Q: What chemical problem does this site on the glutamate--tRNA ligase from Alphaproteobacteria pose?

A: A binder must cover a largely helical surface of nonpolar side chains while accommodating the charged ones around it. Every structure and binding change here is a computational prediction, not an observation.

Q: The target sequence is: MPSLKERAKTLIELIDSAYYIFADRPLEIEPKAAALLTPENRELIGRLRAALETVTDWTAQTTEAAMRAFADQNGLKLGAVAQPLRAALTGRTTSPGIFDVLAVLGRQECLARLGDQIPA
The starting minibinder, 70 residues in three helices, is: SPMDEAIRLARMLLASDDVHERVRIPERMLVTIDQVMAEPGLSEEVMRNLRRSKRLTEKILARQRRRAAQ

The predicted pose of the binder on its target:
């Protein structure tokens, strides 16, 4: 039987998932995730958003292909792109796999959340 | 138990596709979380996780109530 500590951790993990799925924009960004949204990473997010706008068939597979192509074109490892993306999309530093997050949120919501992090 | 009930409700919320369930479930979750928090002898770590759970559930509920009112 899971301990009370383990069950409390399970509960907050489930609620965090529900939070970013059902949350209003602008998303609440926890401090550790906000630290990843540096000016450099917000600029990267802007370029990534432009690349993702070209994806019309929005799936985990097609968004992964677009992200990998984007990372390659910019000389970046995928993790360097995925970290700020996760912060922008979920407000957290941990979450389900980032491509599952993209698929669950959908094209319109993902592009909108990325837009919220781009300087005016 | 109240903790197990809160977990069950959180799973139900993630699976829900009805606007009224998305209001009722977080309402019940808040009651259940408060029941767990009222238990004596909770560790600081458990209490911190429960307070965060309550705060996030309140935000979810507020959003779902606005959506249900539209």
Each round edits the parent, the best binder so far. What do Arg22Lys and Thr57Phe do?

A: They are predicted to destabilize the complex. In helix 2, binder Arg22 rests against target Phe22, whereas lysine finds no lasting partner. Nor does the new phenylalanine, and binder Met29 loses target Ile15. The parent stays.

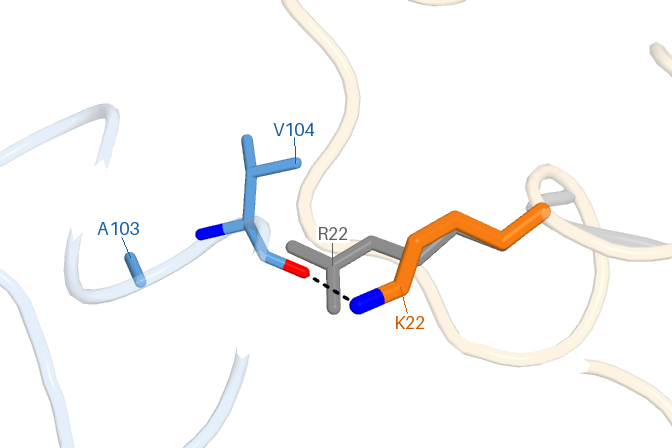
Arg22Lys near target Ala103 and Val104, with the old side chain gray, the new one orange and target residues blue. Each close-up shows one of several predicted models, with close polar atoms joined by dashes; the text goes by what most predictions agree on, which may be fewer bonds.

Q: What about Ser1Glu and Arg11Ile?

A: The score is essentially unchanged, so neither is kept. Binder position 1 only grazes target Arg7 either way. In helix 1, isoleucine meets target Leu14 as arginine does, suggesting that this contact needs no charge.

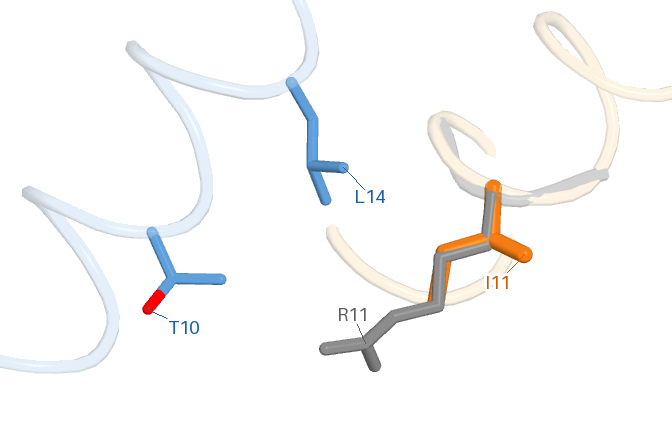
Arg11Ile beside target Thr10 and Leu14.

Q: And Arg11Val with Arg55Asn?

A: Predicted stability holds level, and the parent remains. The shorter valine scarcely reaches target Leu14, so that contact seems to matter little. Binder position 55 has no regular partner before or after.

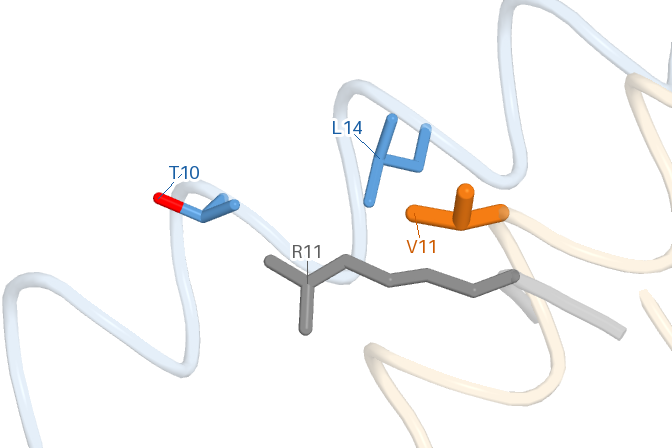
Arg11Val with target Thr10 and Leu14.

Q: How do Asp4Gln, Asn49Ile and Arg66Lys fare?

A: They tie with the parent by the score and are set aside. Isoleucine turns a glancing contact into packing against target Ala8 and Ile12, but the other edits forfeit salt bridges to target Arg7 and Asp24. Gains and losses may cancel.

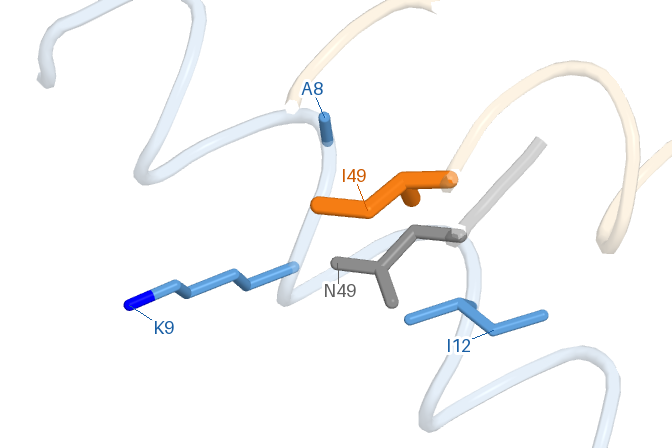
Asn49Ile near target Ala8, Lys9 and Ile12.

Q: What comes of Pro26Leu, Arg52Leu and Gln64Phe?

A: This version is superior by the score and becomes the parent. In helix 3, binder Arg52 forms salt bridges with target Asp16 and Glu30 but lies near the positive target Arg92. Leucine sheds both attraction and repulsion while still covering target Ile12. Phenylalanine packs against target Phe22, which glutamine only brushes. Either change could help, while binder position 26 stays off the interface.

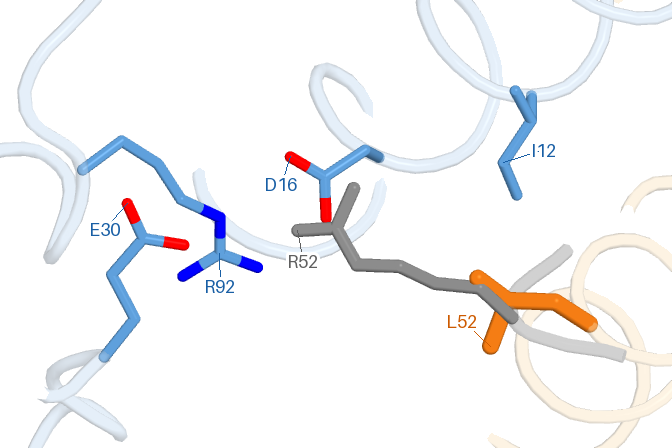
Arg52Leu among target Ile12, Asp16, Glu30 and Arg92.

Q: What happens with Ala6Leu and Asp17Asn?

A: The pair is predicted to stabilize the complex and is carried forward. Leucine offers target Leu11 more nonpolar surface than alanine does. The loop asparagine lightly touches target Val104, whose backbone gains a hydrogen bond from binder Arg22. The two edits' shares cannot be separated.

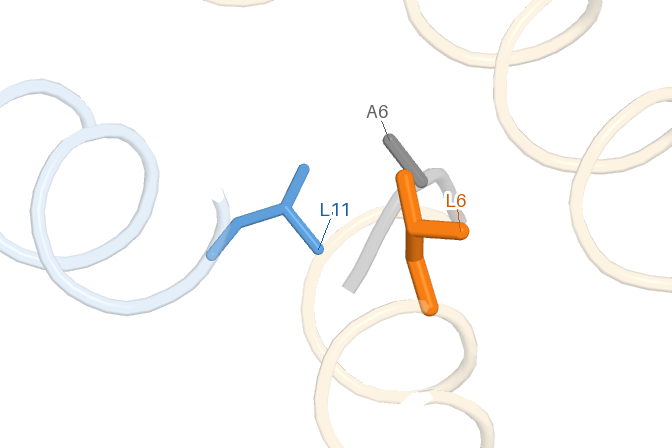
Ala6Leu beside target Leu11.

Q: How about Val46Ile, Asn49Tyr and Arg63Met?

A: The result is inferior by the score and is dropped. Tyrosine packs against target Ala8 and Lys9, while isoleucine loses valine's contact with that alanine. Methionine reaches target Phe22 but cannot replace arginine's hydrogen bond to the target Tyr19 backbone, a plausible cost.

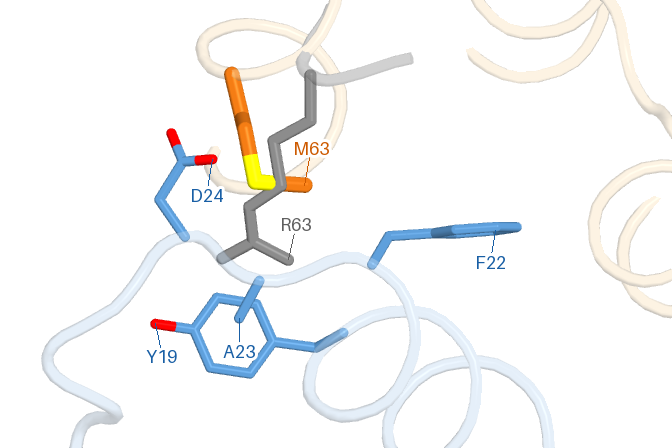
Arg63Met near target Tyr19, Phe22, Ala23 and Asp24.

Q: And Val19Ile, Asn49His and Ile60Leu?

A: They are predicted to destabilize the complex greatly, so the parent stands. Binder position 19 remains off the interface, histidine packs against target Ala8, Lys9 and Ile12, and leucine retains target Ala18 and Tyr19. Binder Ile7 loses target Leu11, but the contacts do not clearly explain so large a fall.

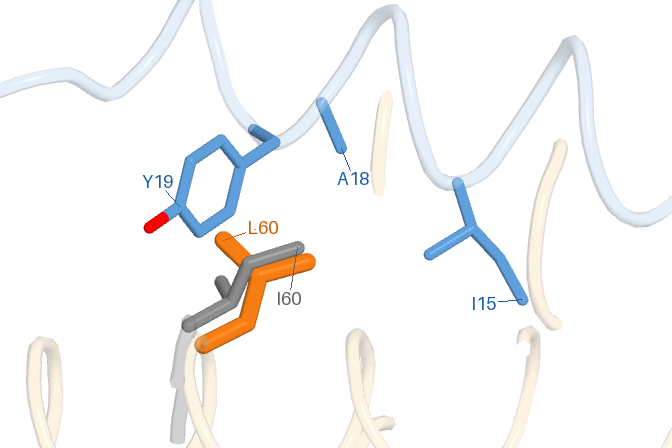
Ile60Leu beside target Ile15, Ala18 and Tyr19.

Q: What do Phe64Trp and Arg67Phe do?

A: By the score, this design is far inferior and is discarded. Tryptophan keeps the contact with target Phe22. Binder Arg67, however, hydrogen-bonds to the backbone of target Phe22 and Ala23 and pairs with target Asp24. Phenylalanine can do none of this, which probably contributes.

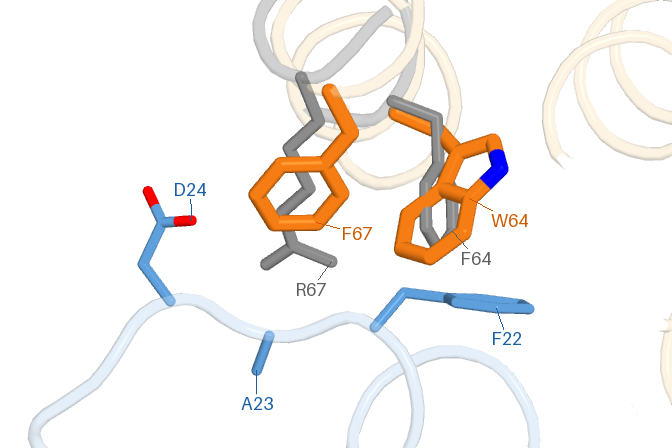
Arg67Phe and Phe64Trp near target Phe22, Ala23 and Asp24.

Q: What about Arg11Leu with Arg22His?

A: A large destabilization is predicted, and neither is kept. Leucine still meets target Leu14. Histidine retains target Phe22 but loses the hydrogen bond to target Val104. Since binder position 11 appears tolerant in earlier rounds, the shorter histidine is the likelier cause.

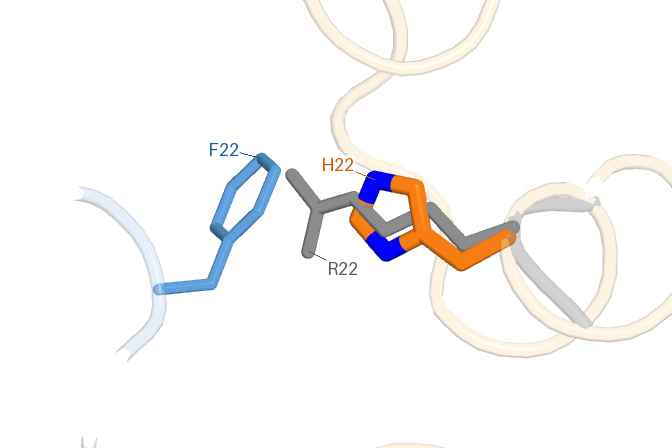
Arg22His beside target Phe22.

Q: How do Asp34Glu and Leu52Arg turn out?

A: They are far inferior by the score, leaving the parent in place. Binder position 34 has no stable target contact either way. The restored arginine regains target Asp16 but again approaches target Arg92, suggesting that a positive charge here costs more than its salt bridge earns.

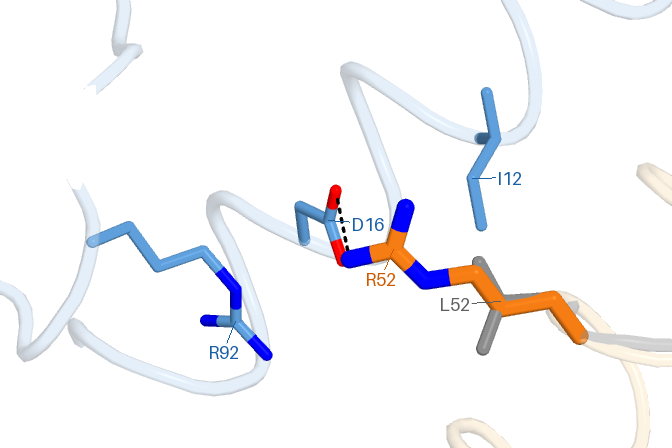
Leu52Arg with target Ile12, Asp16 and Arg92.

Q: And Leu13Ala, Glu45Phe and Lys59Met?

A: Together they are predicted to destabilize the complex severely and are dropped. Alanine loses leucine's hold on target Ala18 and Phe22, and methionine loses lysine's on target Tyr19. Phenylalanine lies against target Lys5 and Lys9 but sacrifices the salt bridge to the former. Any of these could matter.

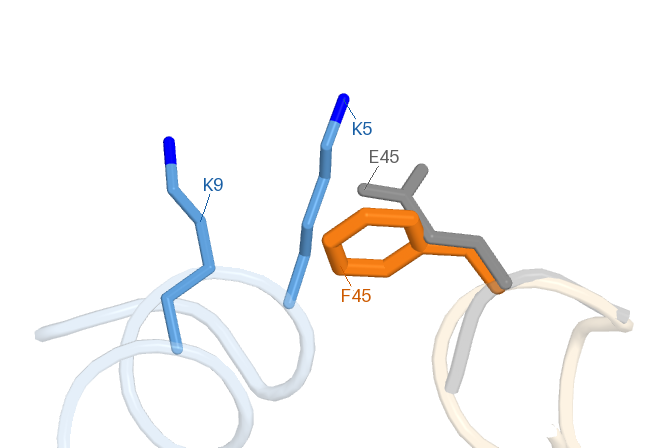
Eyed up close, Glu45Phe sits beside target Lys5 and Lys9.

Q: What follows from Leu6Asp and Leu14Met?

A: The design is much inferior by the score and goes no further. Aspartate pairs with target Arg7 but places a charge against the nonpolar target Leu11, probably a poor match. Methionine leaves target Leu14 and reaches target Ile21 and Phe22. The whole binder shifts, complicating any attribution.

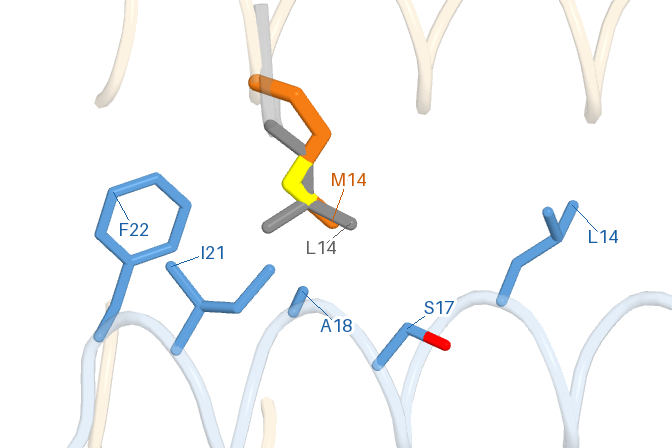
Leu14Met near target Leu14, Ala18, Ile21 and Phe22.

Q: How about Ile7Gln and Arg22Tyr?

A: These are predicted to destabilize the complex substantially, so the parent remains. Glutamine hydrogen-bonds to target Arg7 but abandons target Leu11. Tyrosine packs against target Ile21 and Val104, giving up arginine's backbone hydrogen bond and its contact with target Phe22. The new contacts apparently fail to compensate.

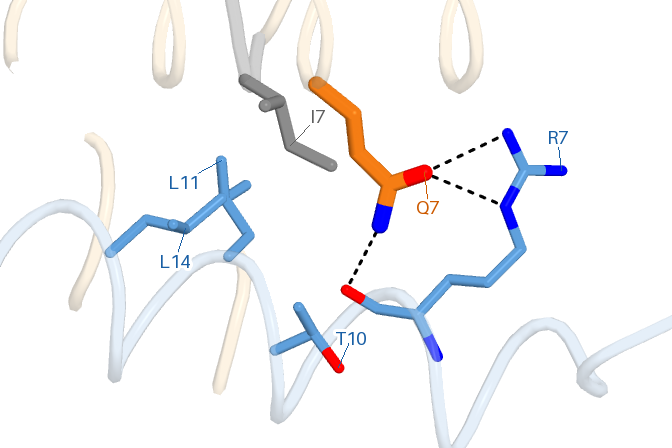
Ile7Gln among target Arg7, Thr10, Leu11 and Leu14.

Q: And Leu6Ala with Leu14Ile?

A: The pair is inferior by the score and is not kept. Alanine still touches target Leu11, with less surface. Isoleucine keeps target Ala18 but loses target Leu14 and Ser17, perhaps because branching near the backbone fits this spot poorly.

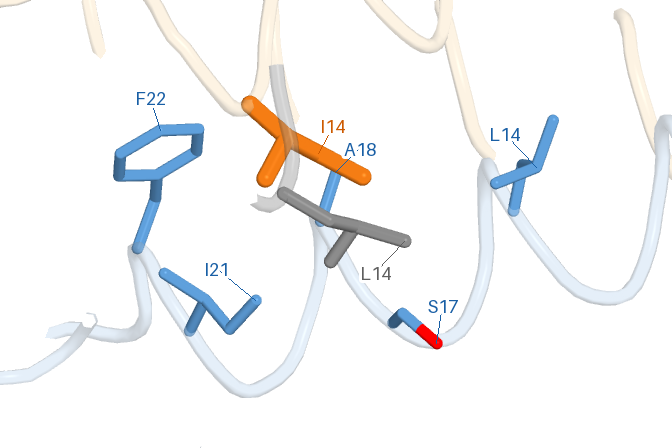
Leu14Ile near target Leu14, Ser17 and Ala18.

Q: What do Leu56Ile and Ile60Leu do?

A: They are predicted to stabilize the complex, giving a new parent. Binder position 56 keeps target Ile15 and Tyr19, and position 60 keeps target Ala18 and Tyr19. Binder Arg63 gains a hydrogen bond to the target Phe22 backbone, although binder Arg66 loses its salt bridge. Subtler fit may explain the gain. Ile60Leu also appears in a much poorer design, so its effect may depend on the accompanying edits.

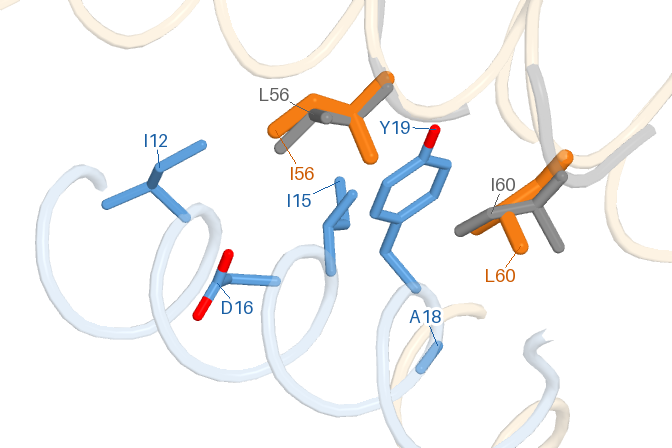
Leu56Ile and Ile60Leu beside target Ile15, Ala18 and Tyr19.

Q: What about Ala10Lys and Ser53Ala?

A: The variant is far inferior by the score and is dropped, with its placement on the target uncertain. In the parent, binder Ala10 meets target Leu14 and binder Ser53 meets target Leu11. A long, charged lysine might not fit there, but the new contacts cannot be read reliably.

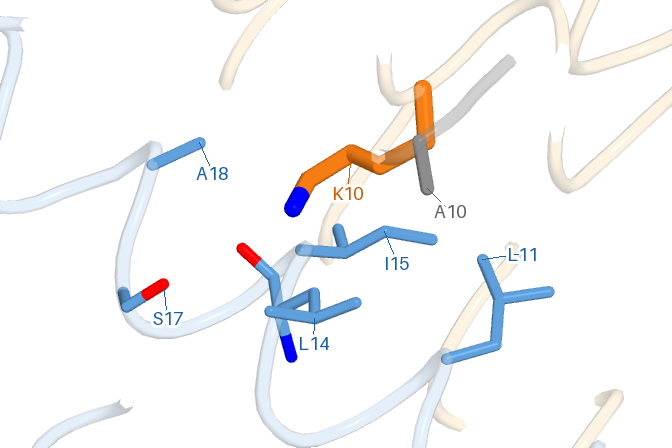
Ala10Lys near target Leu11, Leu14 and Ile15.

Q: Which design is best overall?

A: The one carrying Ala6Leu, Asp17Asn, Pro26Leu, Arg52Leu, Leu56Ile, Ile60Leu and Gln64Phe. It is far superior to the start by the score, with a confidently predicted interface.
Its sequence is: SPMDELIRLARMLLASNDVHERVRILERMLVTIDQVMAEPGLSEEVMRNLRLSKRITEKLLARFRRRAAQ

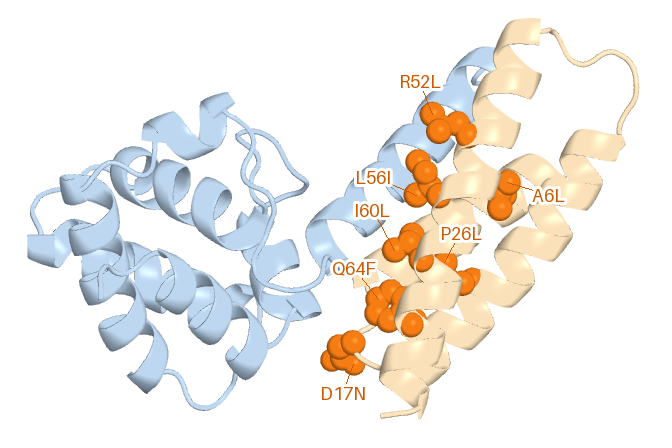
The final complex, with the target pale blue, the binder pale orange and side chains that differ from the start as orange spheres.

Q: What does this target want from a binder?

A: The predictions favor a nonpolar center, though grouped edits make individual roles inferences. In helix 1, binder Leu6 and Ile7 cover target Leu11, while small Ala10, Leu13 and Leu14 cover the stretch from target Leu14 to Ala18. In helix 3, binder Leu52, Ile56 and Leu60 follow target Ile12, Ile15 and Tyr19, and binder Phe64 offers a ring to target Phe22.

At the edges, they favor arginines at binder positions 22, 63 and 67, which hydrogen-bond to the target backbone, and acidic binder Glu45 opposite target Lys5. Binder position 11 appears flexible in its requirements. The predictions discourage replacing those arginines, putting polar or charged groups into the nonpolar center, and placing a positive charge near target Arg92, even when it brings a salt bridge.